# A minibinder against a PIN family toxin component

The surface covered by the binder was largely helical, with a band of leucine, valine and tryptophan side chains bordered by polar and acidic groups. It belonged to the target, a putative PIN family toxin component of a toxin-antitoxin system from Planctomycetota.

Target sequence: MRIFFDTNVYVAEALLGEWAEAMISATVRAAWRIFISDDVLDEIQRVLTDDLGFSARLARLTRQRCVRRSICIREIASRHEVPGDPADSPILRAALAASADYLVTNDQHLLELDPYEGLRIISMSAYHELLKNEGLIP

Starting binder sequence: SSSEKEQIKFILKLILDIAKQLKGNPKVQKELEKKVEELLKNFDVSEESIEKLKKLAEAVVKISKSRKAKIINFVVTFLSEQYKKEKKEEKKN

This is the structural model for those sequences.
């Protein structure tokens, strides 16, 4: 499986610890490939420091953990857009450039596009249920 | 656990920060601040307090519509779902 997580999935992991960590850890243990772009990595770091008040050190450590677990891909300019939220267009483009099977997000404007050109766009809850059905989490 | 309690208190403080920055709705701002402060005052992890947290996050994102508010609502929604699963597992044991 080729998985692309939205920025907010990683932010949930940073805020909730063990409650959110299990989903990403199960993906890694399954040897499923996690893809991430530099834009998502930059956004994680900005959100943690600028929006959520984390120290620069803690935000950098979070970024490094995301890099270690993932295949970093380069952004590719494309015509793909999120009409209801153009700011999310880079995430859609990156997931497509990675040839992801799933983009995991709770953003309603992204979810409305499912299915998108061979990409499934599913909620964090639906991904958790997918992992449970695969026997990868309890 | 005390770790869970502190994580949720941190999230409540983030909601309070957003509420304090709401423009154009002073009555709503004050009401949200009061509700957040009341929940923080005697906070303990329970189904009731998690539901109050969820309603606060939903109210804040509806008004603020900022990226910070959307992130917090996302996180709180996930937290609420995991807490319910955890309590269901405990009842089975």
């Amino acid at each position: 499986m080729r998985i692309f997580f939205d920025t907010n999935v990683y932010v949930a992991e940073a805020l909730l610890g063990e409650w959110a960590e299990a989903m990403i850890s199960a993906t890694v243990r399954a040897a499923w490939r996690i893809f991430i772009s530099d834009d998502v990595l930059d956004e994680i770091q900005r959100v943690l420091t600028d929006d959520l008040g984390f120290s620069a050190r803690l935000a950098r450590l979070t970024r490094q953990r995301c890099v270690r677990r993932s295949i970093c891909i380069r952004e590719i300019a494309s015509r793909h857009e999120v009409p209801g939220d153009p700011a999310d267009s880079p995430i859609l483009r990156a997931a497509l450039a990675a040839s992801a099977d799933y983009l995991v997000t709770n953003d309603q404007h992204l979810l409305e596009l499912d299915p998108y050109e061979g990409l499934r766009i599913i909620s964090m809850s639906a991904y958790h249920e997918l992992l449970k059905n695969e026997g990868l989490i309890p | 656990s005390s770790s869970e309690k502190e994580q949720i208190k941190f999230i409540l403080k983030l909601i309070l920060d957003i509420a304090k920055q709401l423009k154009g709705n002073p009555k709503v701002q004050k009401e949200l601040e009061k509700k957040v402060e009341e929940l923080l005052k005697n906070f303990d992890v329970s189904e009731e307090s998690i539901e109050k947290l969820k309603k606060l996050a939903e109210a804040v994102v509806k008004i603020s519509k900022s990226r910070k508010a959307k992130i917090i609502n996302f996180v709180v929604t996930f937290l609420s779902e995991q807490y319910k699963k955890e309590k269901k597992e405990e009842k089975k044991n």

The 93-residue binder met this surface with helices 1 and 4. Each design was made by mutating the running best, initially the starting binder. All structures and binding outcomes were computed, and none was measured.

## The patch around target Leu16 and Trp19

The first design combined L79F and E81T. Binder Leu79 had rested on target Leu16 and Trp19, while binder Glu81 hydrogen-bonded to target Ser125. Binding was expected to decrease relative to the running best. No reliable arrangement of the complex emerged, and neither mutation could be blamed alone.

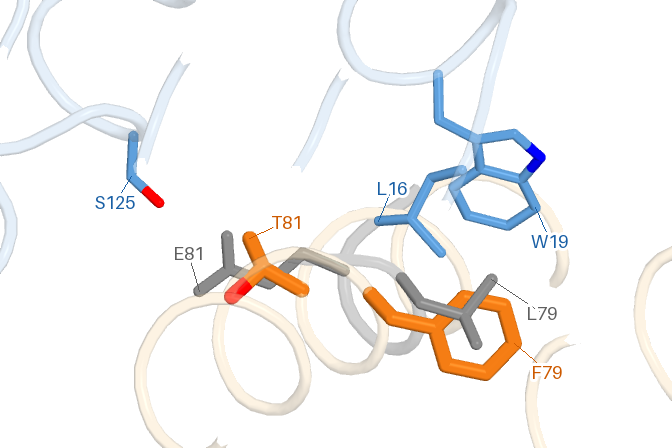
L79F and E81T, with old side chains in gray, new ones in orange, and target Leu16, Trp19 and Ser125 in blue. Only one of the repeated predictions is pictured each time, with dashes for its possible hydrogen bonds; some don't hold up in repeat predictions, and the text doesn't count them.

L79Y changed the same leucine, together with K85E at a lysine that had hydrogen-bonded to target His128. This variant was predicted to bind more weakly than the running best. Its placement was uncertain, though a ring may have fitted poorly in the leucine's space.

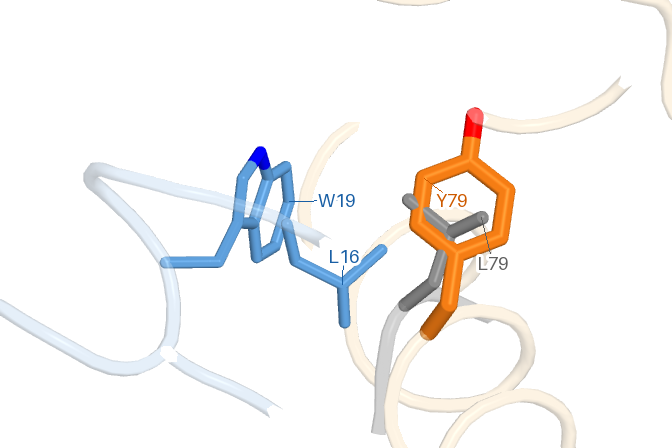
L79Y beside target Leu16 and Trp19.

L79G, on its own, removed the side chain that had touched target Leu16 and Trp19. Modeling suggested that the binder lost affinity, and it again lacked a well-defined position. Together, the variants at position 79 suggested a preference for a medium-sized aliphatic group, although only glycine was tested alone.

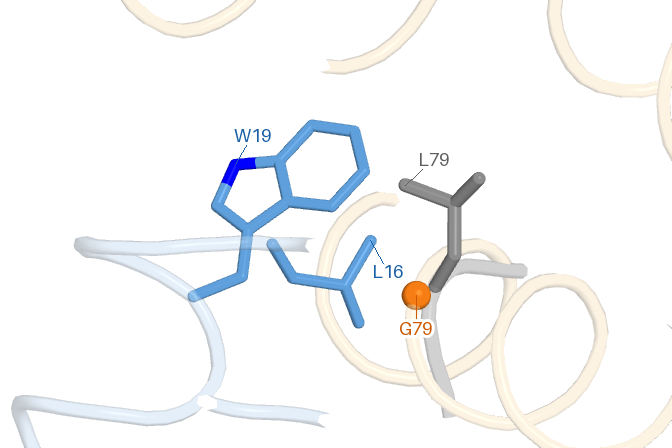
L79G beside target Leu16 and Trp19.

I8K and F74I altered an isoleucine lying against target Trp19 and a phenylalanine touching target Asn8, Asn106 and Met124. The variant was predicted to be a far worse binder than the running best. Its contacts could not be assigned. A charge in a nonpolar contact, the shorter branched side chain at position 74, or both could have been responsible.

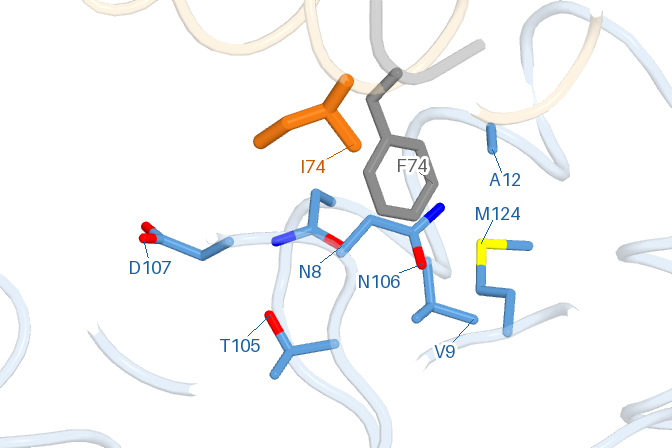
F74I among target Asn8, Ala12, Asn106, Asp107 and Met124.

E4A shortened a glutamate that had leaned on target Trp19 and hydrogen-bonded to it. Predicted binding was roughly preserved, and the mutation was not kept. Alanine still touched the tryptophan, suggesting that the hydrogen bond contributed little.

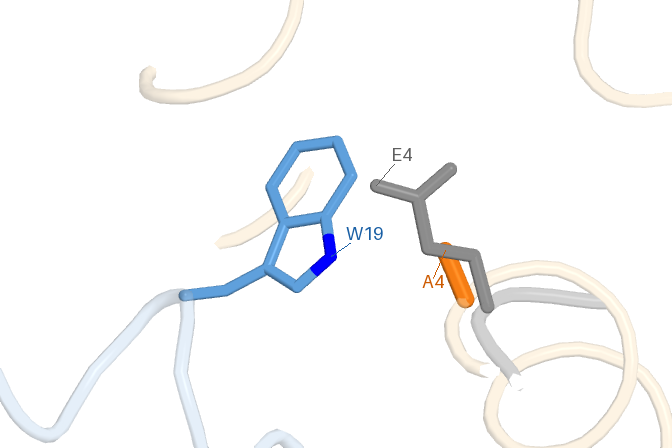
E4A beside target Trp19.

F78D replaced a ring nestled against target Leu16, Trp19, Ala20 and Met124. Introducing it was predicted to lower binding sharply, and no dependable complex was obtained. Aspartate probably both removed hydrophobic packing and placed a charge where shedding water would be costly.

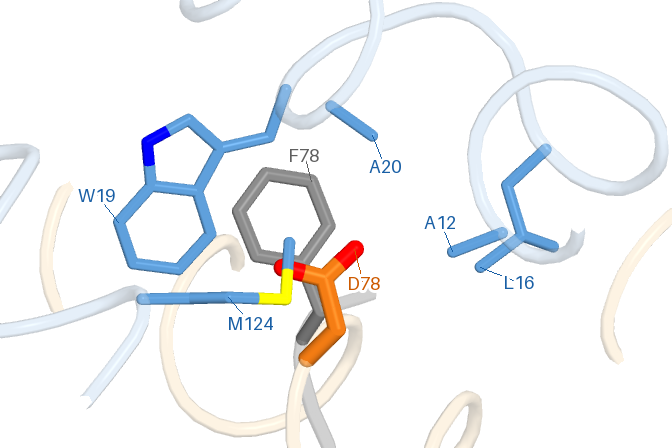
F78D among target Leu16, Trp19, Ala20 and Met124.

A19V enlarged an alanine in binder helix 1 that had no persistent target contact. Binding was expected to stay about level, so the starting binder remained the running best. Valine made no lasting contact either. The hydrogen bond from binder Glu4 to target Trp19 disappeared, again at little apparent cost.

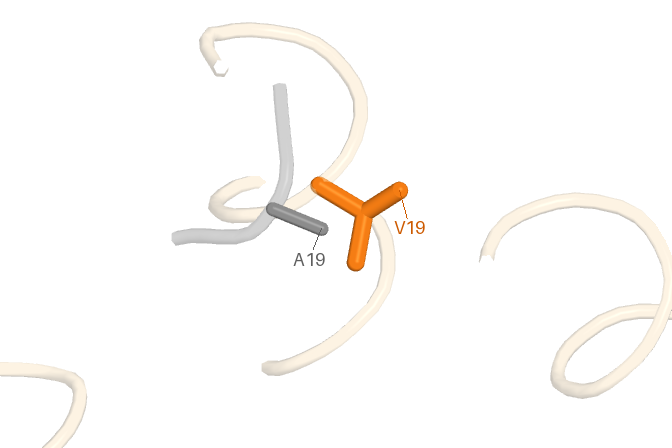
A19V, with no target residue near enough to be drawn.

## The region around target Asn8 and the binder's loops

E4Q and I71Y changed the glutamate beside target Trp19 and an isoleucine that had touched target Val47. The variant was predicted to bind far more tightly and became the running best, carrying both mutations forward. Binder Gln4 touched target Trp19 without a hydrogen bond. Binder Tyr71 spread across target Thr7, Asn8, Val11 and Val47 and hydrogen-bonded to target Glu43.

Nearby, binder Lys70 gained a salt bridge to target Asp85, and binder Arg67 and Val75 reached target Val47 and Val11, respectively. Binder Phe10 lost contact with target Phe54. Broader packing around position 71 was a plausible source of the gain, but neither mutation was tested alone.

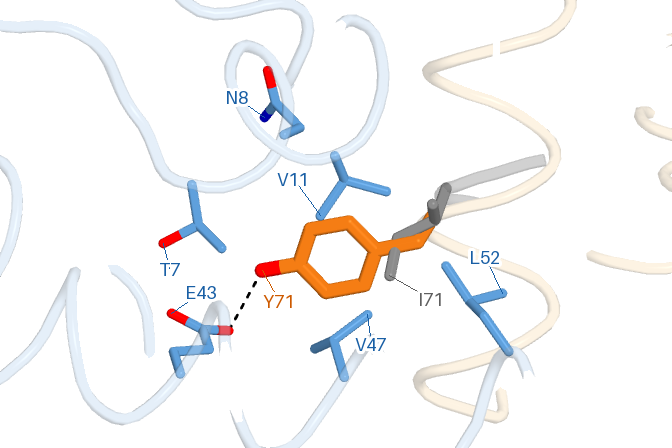
I71Y among target Thr7, Asn8, Val11, Glu43 and Val47.

F74Q replaced a ring that now lay against target Asn8, Asn106 and Asp107. Modeling suggested that the binder gained affinity, and this design became the running best. Glutamine stayed against both asparagines, while binder Arg67 gained a salt bridge to target Glu43. An amide probably suited these polar neighbors better than a hydrophobic ring.

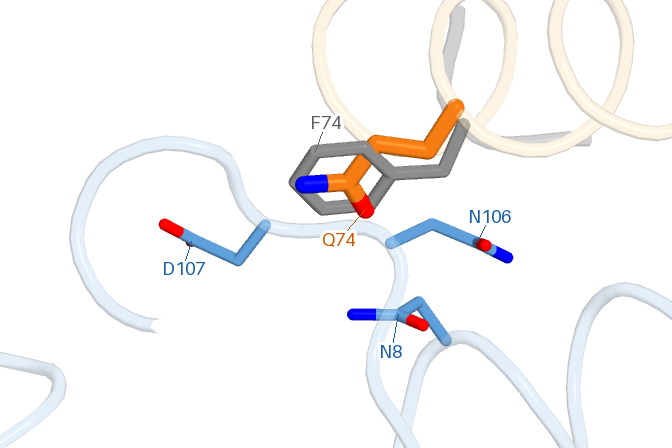
F74Q beside target Asn8, Asn106 and Asp107.

Y71L exchanged the tyrosine that had covered target Thr7, Asn8, Val11 and Val47 and bonded to target Glu43. The variant was predicted to be about as good a binder as the running best, and tyrosine was retained. Leucine touched target Asn8 and Val47, while binder Gln74 gained a hydrogen bond to target Asn8 and, through its backbone, to target Asn106. The tyrosine hydroxyl therefore seemed dispensable, perhaps because these bonds compensated.

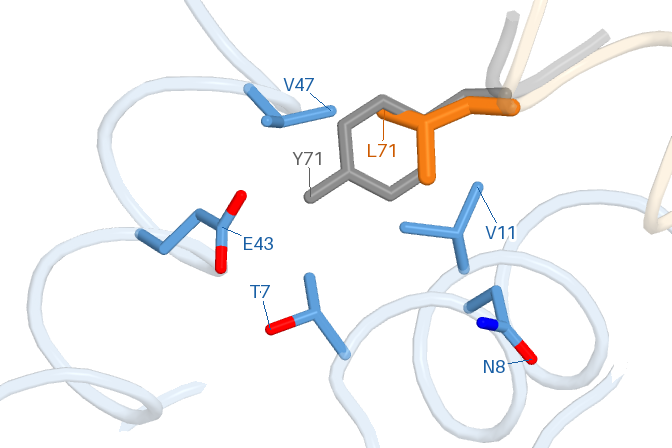
Y71L among target Thr7, Asn8, Val11, Glu43 and Val47.

S66T added a methyl group to a loop serine with no stable partner on the target. Predicted binding was essentially preserved, and the running best stood. Threonine likewise found no partner, which probably explained the lack of effect.

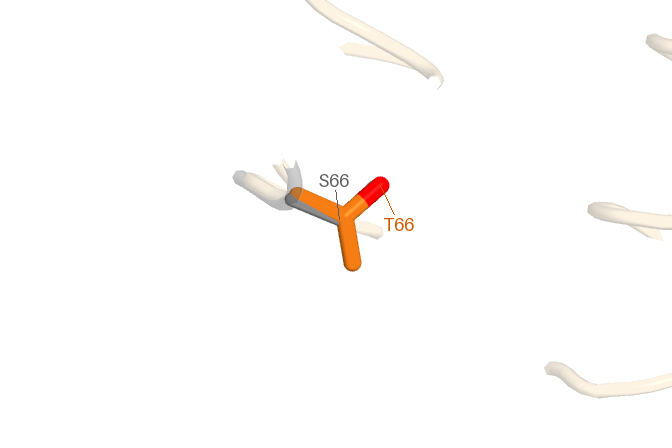
S66T, with no target residue close enough to be shown.

Q74N shortened the glutamine lying against target Asn8 and Asn106. Introducing it was predicted to lower binding, so glutamine stayed. The asparagine reached only target Asn106. Binder Arg67 also lost its salt bridge to target Glu43, and binder Phe78 its contact with target Ser125. Since the amide was conserved, reach appeared to matter as well as polarity.

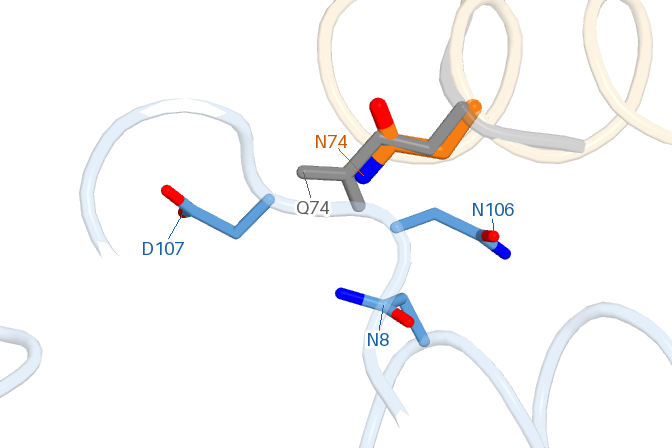
Q74N beside target Asn8, Asn106 and Asp107.

S1R replaced the binder's N-terminal serine, which had no sustained contact with the target. Binding was expected to stay roughly level, and the mutation was set aside. Arginine formed no lasting interaction, so its charge apparently added little.

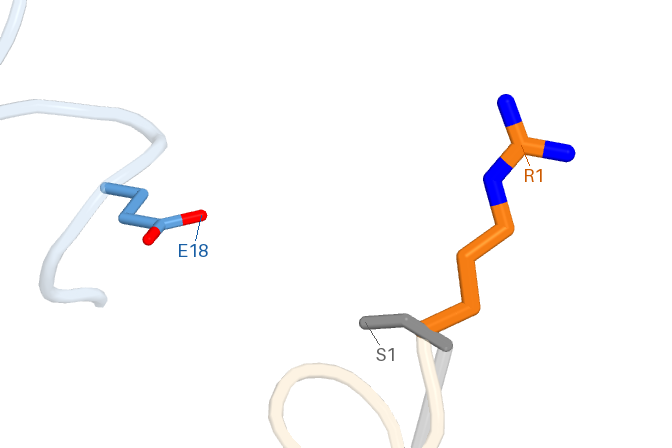
S1R near target Glu18.

## The contact faces of binder helices 1 and 4

Q4I and Y83F changed the glutamine on target Trp19 and a tyrosine without a regular target contact. The variant and the running best were predicted to bind about equally, and neither mutation was adopted. Both new side chains touched target Trp19, suggesting that more nonpolar contact there was not enough to help.

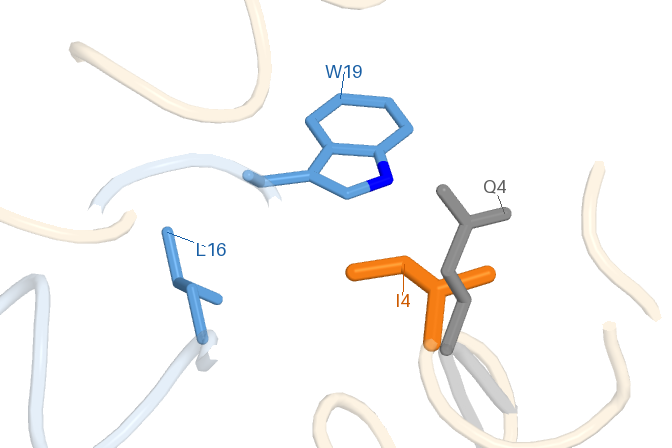
Q4I beside target Leu16 and Trp19.

V75Y was paired with K85Y. The valine had sat among target Val11, Ala12, Leu15 and Leu16, and the lysine now formed a salt bridge with target Glu129. Modeling suggested a large loss of affinity and gave no trustworthy placement. Tyrosine may have overfilled the valine's site, although removing the salt bridge could also have contributed.

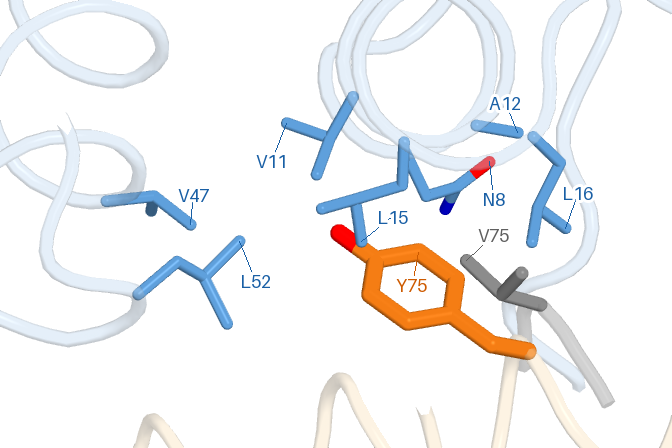
V75Y among target Val11, Ala12, Leu15 and Leu16.

L14F and E81F replaced a leucine touching target Leu52 and a glutamate hydrogen-bonded to target Ser125. The variant was predicted to be a far worse binder than the running best. Binder Phe14 still touched target Leu52, while binder Phe81 lay against target Ser125, His128 and Glu129 without the hydrogen bond. Binder Lys85 also came near the like charge of target Lys132. A poorer match to this polar edge was plausible, as was crowding at position 14.

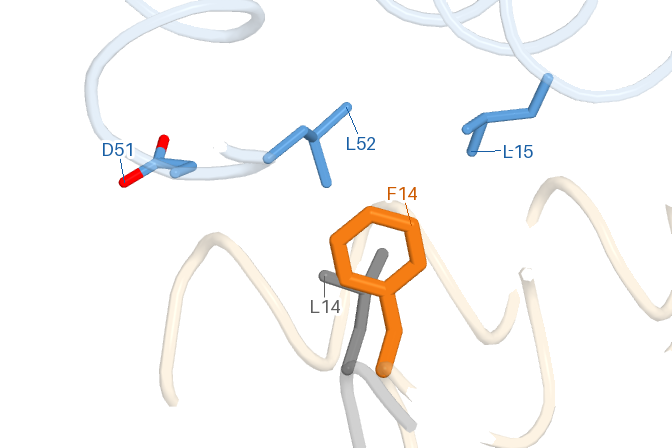
L14F beside target Leu15, Asp51 and Leu52.

L14W changed the same leucine beside target Leu52, while K70Y replaced a lysine salt-bridged to target Asp85 and Asp107. Predicted binding was greatly diminished. Binder Trp14 reached target Leu15, Asp51 and Leu52, but binder Tyr70 held no stable contact. Binder Arg67 left target Val47, and binder Lys68 lost its hydrogen bond to the backbone of target Asp51. Lost charge pairing, displacement by the bulky tryptophan, or both may have outweighed the added packing.

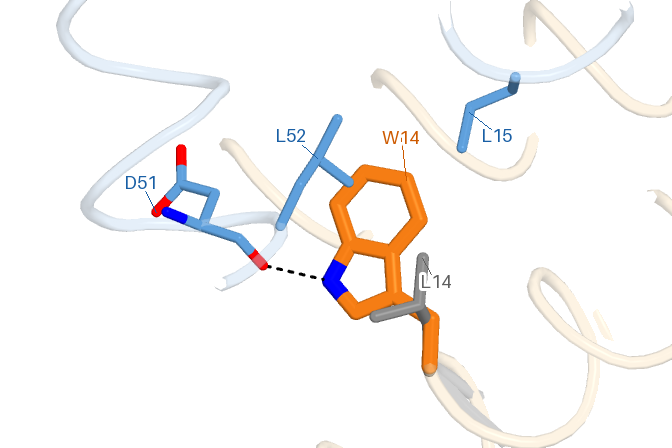
L14W beside target Leu15, Asp51 and Leu52.

## The interface as a whole

The overall best design carried E4Q, I71Y and F74Q. It was predicted to bind far better than the starting binder, with a confidently modeled interface.

Final binder sequence: SSSQKEQIKFILKLILDIAKQLKGNPKVQKELEKKVEELLKNFDVSEESIEKLKKLAEAVVKISKSRKAKYINQVVTFLSEQYKKEKKEEKKN

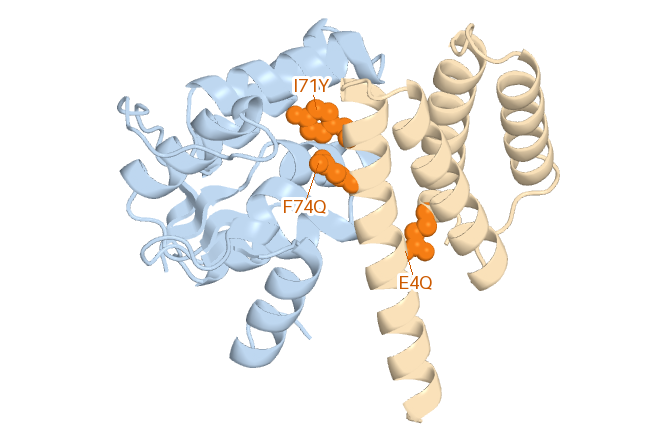
The final complex, with the target in pale blue, the binder in pale orange, and the side chains changed by E4Q, I71Y and F74Q as orange spheres.

The predictions favored an interface carried mainly by binder helix 4. Its hydrophobic center used compact Val75, aromatic Phe78 and aliphatic Leu79 around target Leu16, supported by binder Phe10 and Leu14 from helix 1. Position 71 accepted tyrosine or leucine, both reaching target Asn8 and Val47, while position 74 did best with the length and polarity of glutamine. Around this center, binder Arg67, Lys70 and Lys85 paired with acidic target residues, and binder Glu81 bonded to target Ser125. Position 4 tolerated varied side chains.

The clearest changes to avoid were aspartate at binder position 78, glycine at 79 and asparagine at 74. With less certainty, because the mutations came in pairs, the predictions also disfavored aromatic rings at 14, 75 and 79, lysine at 8, and loss of the polar contacts made by 70, 81 and 85.